Side-chain edits in a minibinder against a DUF2750 domain-containing protein

The surface that the binder covers is made largely of strands and loops, bordered by helices, and mixes many acidic side chains with hydrophobic ones. It belongs to a DUF2750 domain-containing protein from Alcanivoracaceae, and the sequence used may be a single domain of that protein. All structures and binding outcomes here come from a structure prediction model, and none has been measured experimentally.

Target sequence: MTYSLDSTQLRKAMSLPADERYDYFVKQAVTHNEIWSLAQGDDWVALRAEDEECLPVWPHPDMAAAWAGDDWAGYSPAVIHLDVWLERWLPGMTDDETSVAIMPGDDDESVVVSPGELQQSLVAAMLEIKPKKG

Starting binder sequence: RKTLKLVPFREELREAETPEERQLIALMEQIFRFSRPPDEESAREKLEFVREALELARRVYEKRPSEEIAGLIRILERRERRLERIIAEFERQ

Folding the sequences together gives this model.
């Protein structure tokens, strides 16, 4: 079950500068335990940034849907829960030399980070947000 | 941390004008980005598709150089090396 996000909150978040969208993504993903991307069956969206292959991610399905354009007709938001993301996806993407594009906006730009760097940011946020459970 | 422009993987060949560009698009449909081949036969089949795509991409680049094709070539070369490592791992078992 996905947390509520109205259109005003969506527009505000998606209008942030890329560096701020990175921080926003990390906080939301840790708070709600959800990573969203776009998929059609088993095929996930693939993007290129310079010469790096990357997977785009958002903290909410409506943000992923808002970004999707004509080239991604037939793809729909698909969730990767935070534990599966950390345990299976990020290690697999390290093996495949695939980077992560964090919360692409209307300008088709985002912070692009290695799986290892993203893992460090998420773990640090987990310690900061949920220190008693740590 | 770098902010980078994102390009759909398929967009650089979206308006293919030559038979070779159309062939390259068809081969890209056979290449999966995020799945590890489950066995040696599947890995070898995928490697063949990557090598065919590389050959075509290099010919396309030679006739009509672009950064979009150069980037695709670099991605395909990385995928080729990854598949070669995967096959070597299967052979050691």
């Amino acid at each position: 079950m996905t947390y509520s996000l109205d259109s005003t909150q969506l527009r505000k978040a998606m209008s942030l500068p890329a560096d701020e969208r990175y921080d926003y993504f990390v906080k939301q993903a840790v708070t709600h335990n959800e990573i969203w991307s776009l998929a059609q069956g088993d095929d996930w969206v693939a993007l290129r940034a310079e010469d790096e292959e990357c997977l785009p991610v958002w903290p909410h399905p409506d943000m992923a849907a808002a970004w999707a354009g004509d080239d991604w007709a037939g793809y729909s938001p698909a969730v990767i829960h935070l534990d599966v993301w950390l345990e299976r996806w990020l290690p697999g993407m390290t093996d495949d030399e695939t980077s992560v594009a964090i919360m692409p906006g209307d300008d088709d730009e985002s912070v692009v980070v290695s799986p290892g760097e993203l893992q460090q940011s998420l773990v640090a946020a987990m310690l900061e947000i949920k220190p008693k459970k740590g | 941390r770098k902010t980078l422009k994102l390009v759909p993987f398929r967009e650089e060949l979206r308006e293919a004008e030559t038979p070779e560009e159309r062939q390259l698009i068809a081969l890209m449909e056979q290449i999966f980005r995020f799945s590890r081949p489950p066995d040696e036969e599947s890995a070898r089949e995928k490697l063949e598709f990557v090598r065919e795509a590389l050959e075509l991409a290099r010919r396309v680049y030679e006739k009509r150089p672009s950064e979009e094709i150069a980037g695709l070539i670099r991605i395909l070369e990385r995928r080729e090396r990854r598949l070669e490592r995967i096959i070597a791992e299967f052979e050691r078992q």

The 93-residue starting binder is the first lead, although the model cannot place it reliably on the target. Each variant is made from the current lead and compared with it. Edited residues always belong to the binder.

(1) Val7 to Tyr and Arg33 to Lys, both in loops, give a variant that is superior by the score and becomes the current lead. A defined pose emerges, with Tyr7 hydrogen bonded to target Arg48, backbone to backbone, and Lys33 resting against target Asp43. Lysine suits an acidic neighbor, but so does arginine, and neither edit can be credited separately.

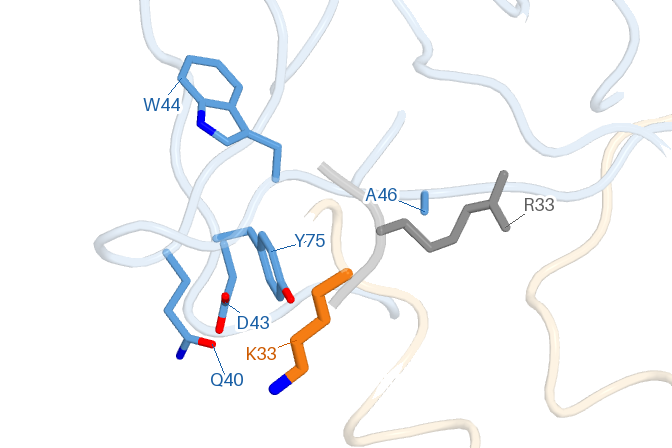
Arg33 to Lys near target Asp43, Trp44 and Ala46, with the earlier binder superimposed on the new pose (old side chain gray, new side chain orange, target residues blue). The close-ups each come from a single predicted structure, whose polar contacts are dashed; the discussion ignores those that don't recur across predictions.

(2) Glu67 to Asp, in the third helix, leaves predicted binding essentially unchanged. The glutamate only grazes target Arg48, and the shorter aspartate has no persistent partner. This marginal contact appears dispensable, and the lead keeps Glu67.

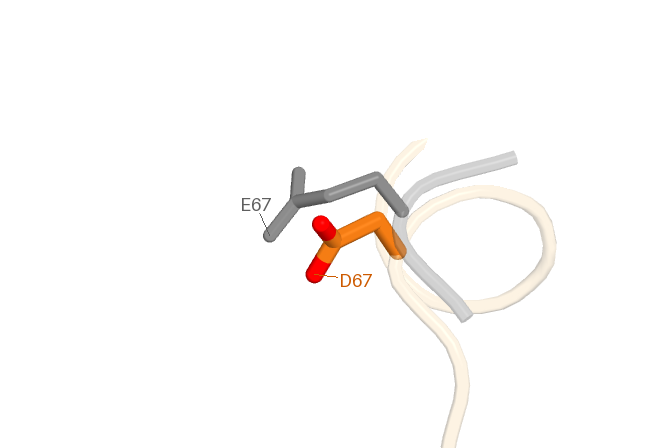
Glu67 to Asp, with no target residue near enough to be drawn.

(3) Thr3 to Trp with Leu6 to Trp has a negative predicted effect. In the lead, Thr3 of the first strand lies against target Ala18 and Glu109. Leu6, just beyond the strand, nestles among target Leu47, Ala101, Pro104, Asp108 and Glu109. The variant has no reliable pose, perhaps because one or both indole rings are too large for these sites.

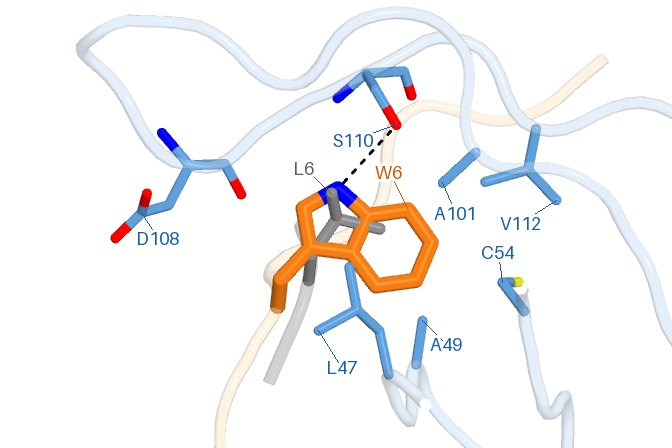
Leu6 to Trp among target Leu47, Ala101, Asp108 and Ser110.

(4) With Phe32 to Ile, the design is predicted to bind more weakly. This loop phenylalanine only brushes target Ala46 and Glu53, yet the model no longer places the binder with confidence once it is replaced. Such light contacts do not explain the loss, and the ring may instead help to shape its own loop.

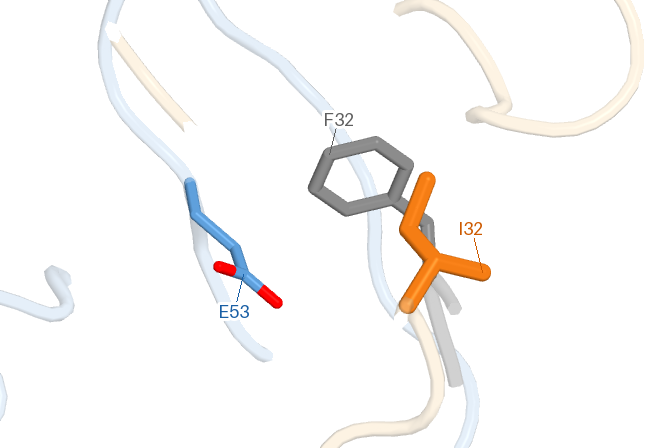
Phe32 to Ile beside target Glu53.

(5) Tyr7 to Glu together with Arg36 to Pro is far inferior by the score. The lead has the Tyr7 backbone bonded to target Arg48, and loop residue Arg36 near the like charge of target Arg88. Offering Arg48 an acid and removing that repulsion both look reasonable, but the pose becomes uncertain. The missing aromatic ring or proline's constraint on the backbone could be responsible.

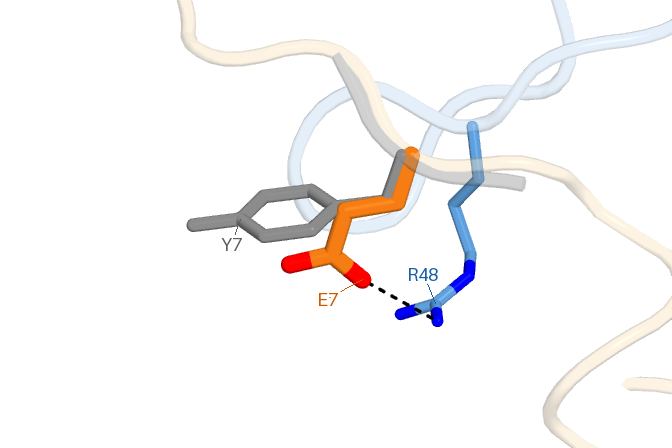
Tyr7 to Glu beside target Arg48.

(6) Leu4 to Lys, in the first strand, is neutral by the score and is not carried forward. Like leucine, lysine contacts target Ala49, Glu50 and Val112 and pairs its backbone with target Ser110. It adds salt bridges to target Glu50 and Glu52, while binder Arg36 gains one to target Asp96. Exposed ion pairs may do little more than repay the cost of displacing water.

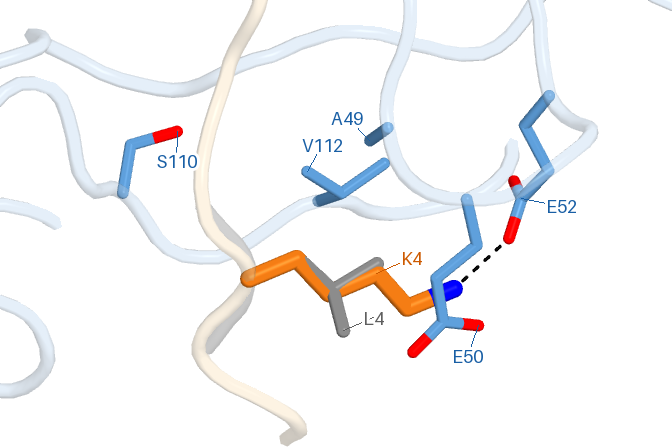
Leu4 to Lys near target Ala49, Glu50, Glu52 and Val112.

(7) Arg1 to Glu makes no appreciable difference to predicted binding. The arginine lies along target Tyr22 and Val111 and forms a salt bridge with target Asp23. Glutamate loses these contacts and approaches the like charge of target Glu117. Tolerance of this reversal suggests that the terminal side chain contributes little. Arg1 stays.

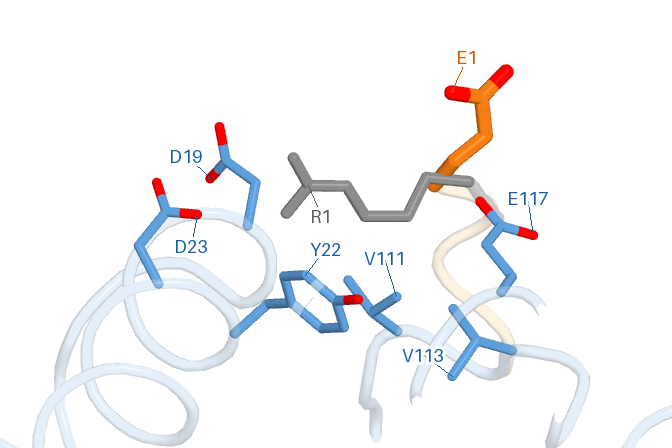
Arg1 to Glu near target Tyr22, Asp23, Val111 and Glu117.

(8) For Thr3 to Tyr with Gly71 to Tyr, the predicted effect is strongly negative. Thr3 sits against target Ala18 and Glu109, and Gly71 of the third helix just reaches target Arg48 and Asp51. With rings at both positions, no dependable pose remains. Crowding is a plausible cause, although it cannot be assigned to either site.

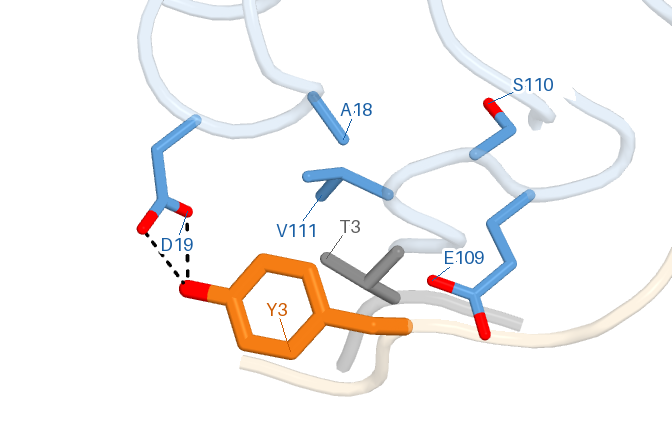
Thr3 to Tyr near target Ala18, Glu109 and Val111.

(9) The variant carrying Lys5 to Ser and Lys33 to Glu is predicted to bind much more weakly. In the lead, strand residue Lys5 hydrogen bonds to the backbone of target Asp107 and leans on target Asp108, while Lys33 meets target Asp43. The variant cannot be placed reliably. Removing positive charge from both acidic sites, and adding an acid beside Asp43, probably makes the surfaces less complementary.

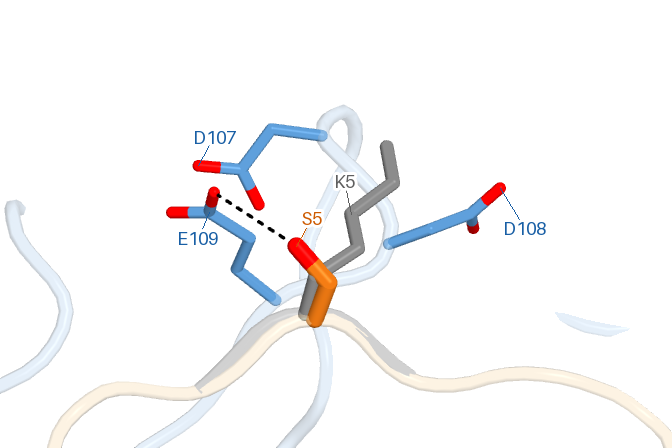
Lys5 to Ser near target Asp107, Asp108 and Glu109.

(10) Lys2 to Thr with Phe34 to His is inferior by the score. Lys2 pairs its backbone with target Val112, whereas Thr2 only skims that strand. Loop residue Phe34 makes a backbone hydrogen bond with target Trp44 and lies among target Val45, Ala46, Glu53, Cys54, Leu55 and Thr98. The more polar histidine leaves this largely hydrophobic site and hydrogen bonds to target Asp43. Either the vacated site or the lost strand pairing could account for the decline.

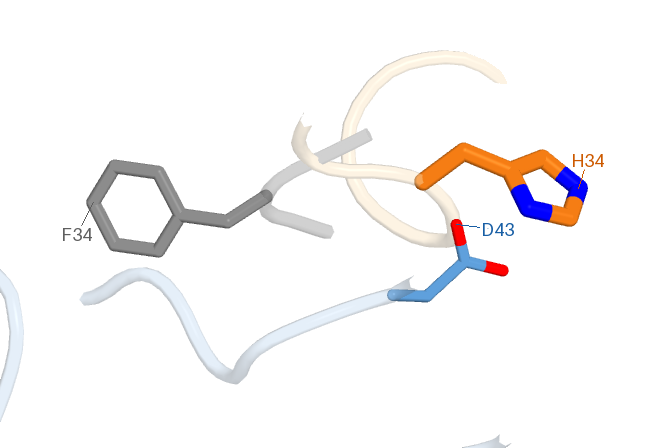
Phe34 to His beside target Asp43, with the earlier binder superimposed on the new pose.

(11) The predicted effect of Phe32 to Leu with Leu72 to Ile is negative. Leu32 keeps only a glancing contact with target Glu53, and position 72, in the third helix, has no lasting target contact in either form. Nearby, binder Phe34 loses its bond to target Trp44 and its contacts with target Val45 and Ala46. Together with variant 4, this suggests that the Phe32 ring helps to position Phe34, although Ile72 may also contribute.

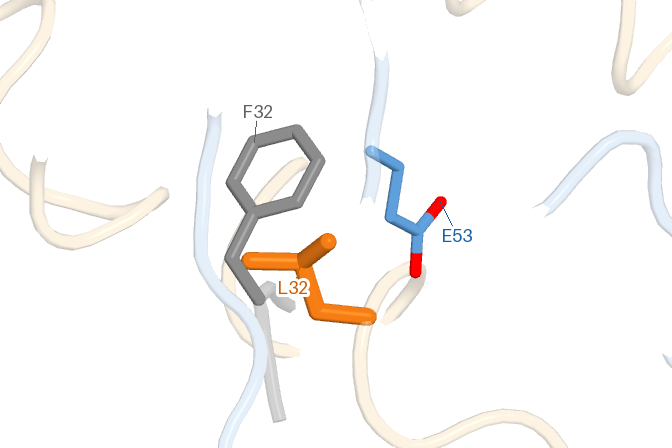
Phe32 to Leu beside target Glu53.

(12) Phe9 to Tyr combined with Arg85 to Ser is predicted to bind more weakly. In the loop, Tyr9 retains the phenylalanine's contacts with target Ala46, Leu47, Arg48 and Glu53. In the third helix, Ser85 gives up the arginine's salt bridge to target Asp96 and its hydrogen bond to the backbone of target Asp95. That loss is the more visible explanation, but a cost from the tyrosine hydroxyl is not excluded.

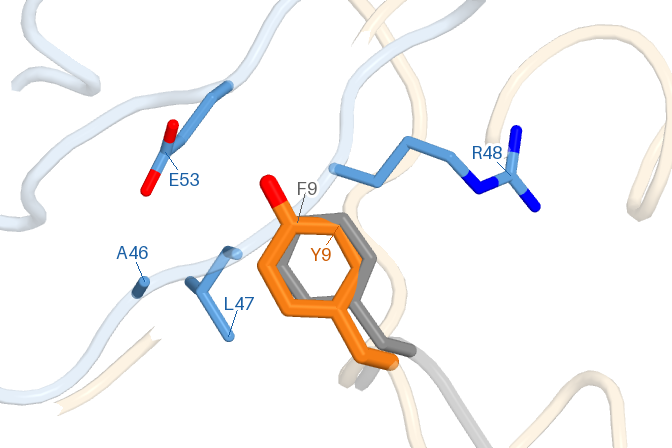
Phe9 to Tyr against target Ala46, Leu47, Arg48 and Glu53.

(13) Leu6 to Ile is predicted to bind much more tightly, and this variant becomes the current lead. Isoleucine keeps the contacts with target Ala101 and Pro104 and the backbone bond to target Asp108. It no longer presses against target Leu47, Asp108 or Glu109, and meets target Ser110 instead. Elsewhere, binder Tyr7 settles against target Arg48 and the Arg1 backbone bonds to target Glu117, while Thr3 and Lys5 release target Ala18 and Asp107, respectively. Isoleucine's β-branched shape favors an extended backbone and may seat the whole segment better.

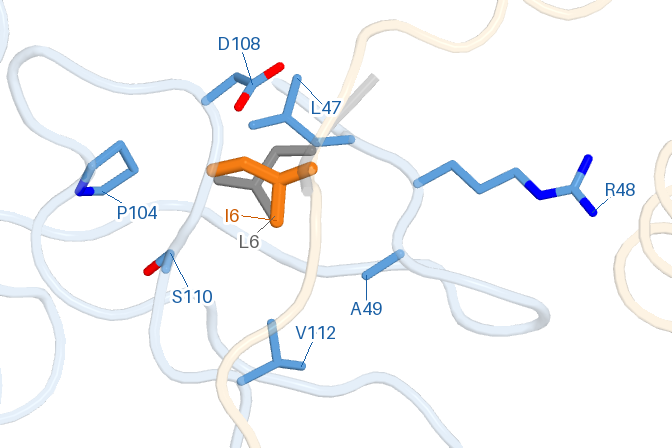
Leu6 to Ile among target Leu47, Pro104, Asp108 and Ser110.

(14) Ile6 to Leu with Arg82 to Gln has a large negative predicted effect. Leucine returns to its earlier contacts, including target Leu47 and Glu109, and binder Ser35 loses hold of target Asp43. In the third helix, Gln82 replaces the arginine's salt bridge to target Asp96 with a hydrogen bond to that residue's backbone. Reversing variant 13 could explain much of the drop, so the cost of losing Arg82 remains uncertain.

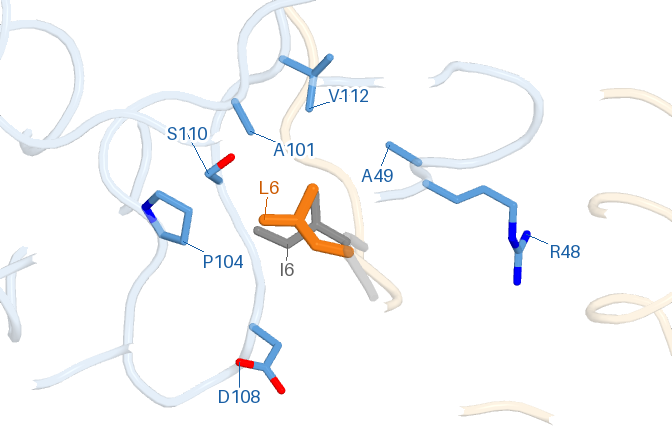
Ile6 to Leu among target Ala101, Pro104, Asp108 and Ser110.

(15) For the loop edits Pro8 to Ala and Glu12 to Asp, the predicted effect is positive, and both enter the current lead. Ala8 touches target Trp72 as proline does, and Asp12 preserves the glutamate's contact and salt bridge with target Arg48. The unchanged partners do not explain the gain. A freer backbone or a shorter, less mobile acid might help.

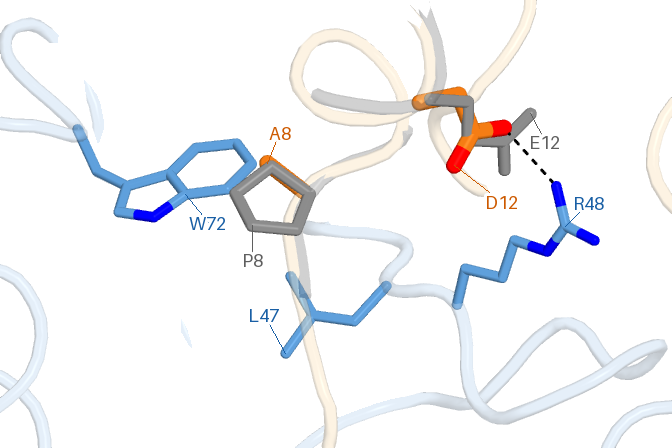
Pro8 to Ala and Glu12 to Asp near target Leu47, Arg48 and Trp72.

(16) With Phe9 to Ile and Gly71 to Arg, the design is markedly inferior by the score. Ile9 merely grazes target Leu47 and Arg48, giving up the ring's broad contact. Arg71 gains a salt bridge to target Asp51 but presses against the like-charged target Arg48. Binder Tyr7 also loses a hydrogen bond to Arg48, and Ala8 leaves target Trp72. Both edits plausibly disturb the fit around this target arginine.

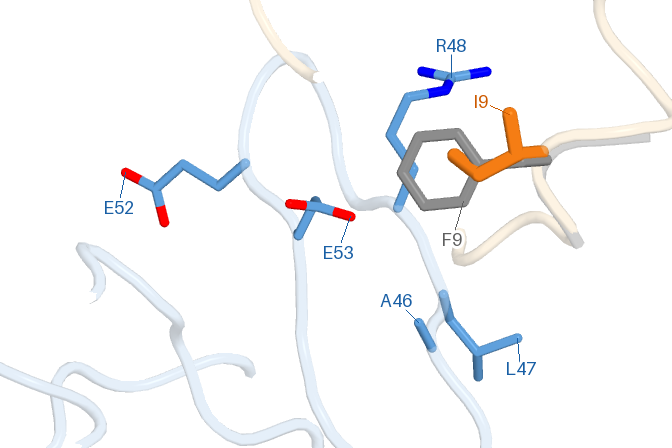
Phe9 to Ile near target Ala46, Leu47, Arg48 and Glu53.

(17) Ile6 to Ala with Tyr7 to Ala is predicted to bind more weakly. Ala6 touches only target Leu47, losing target Ala101, Pro104 and Ser110 and the backbone bond to target Asp108. Ala7 keeps its backbone bond to target Arg48 but lacks the tyrosine's packing and additional hydrogen bond there. Methyl groups seem too small for one or both sites.

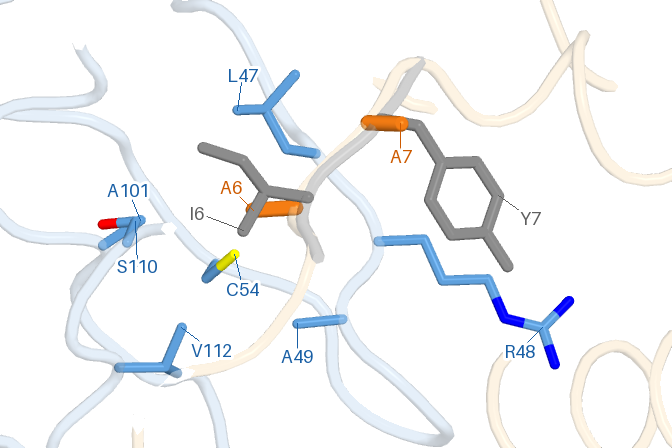
Ile6 to Ala and Tyr7 to Ala near target Leu47, Arg48, Ala101 and Ser110.

The best design overall is variant 15, which carries Leu6 to Ile, Val7 to Tyr, Pro8 to Ala, Glu12 to Asp and Arg33 to Lys. It is far superior to the starting binder by the score, and its interface is predicted with confidence.

Final binder sequence: RKTLKIYAFREDLREAETPEERQLIALMEQIFKFSRPPDEESAREKLEFVREALELARRVYEKRPSEEIAGLIRILERRERRLERIIAEFERQ

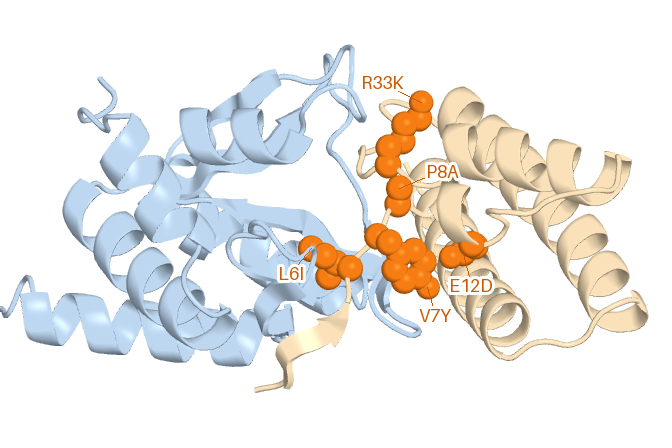
The whole final complex, with the target pale blue, the binder pale orange and the side chains that differ from the start as orange spheres.

Against this target, the predictions favor an extended N-terminal segment in which binder residues 2, 4, 6 and 7 make backbone hydrogen bonds with target Val112, Ser110, Asp108 and Arg48, respectively. The clearest side-chain preference is for isoleucine at binder position 6, against target Ala101 and Pro104. Target Arg48 is best met by Tyr7, Phe9 and Asp12, and the hydrophobic site around target Val45 and Leu55 by Phe34, apparently supported by Phe32. Positive side chains suit the acidic surroundings: Lys33 faces target Asp43, and the arginines of the third helix face target Asp51, Glu53 and Asp96.

The predictions disfavor replacing Phe32 with an aliphatic residue. On the less certain evidence of paired edits, they also disfavor bulky side chains at binder positions 3, 6 and 71, loss of the rings at 7 and 9, histidine at 34, and removal of positive charge facing target aspartates. Positions 1, 4 and 67 tolerate the edits tried, and the extra salt bridges from position 4 bring no predicted gain.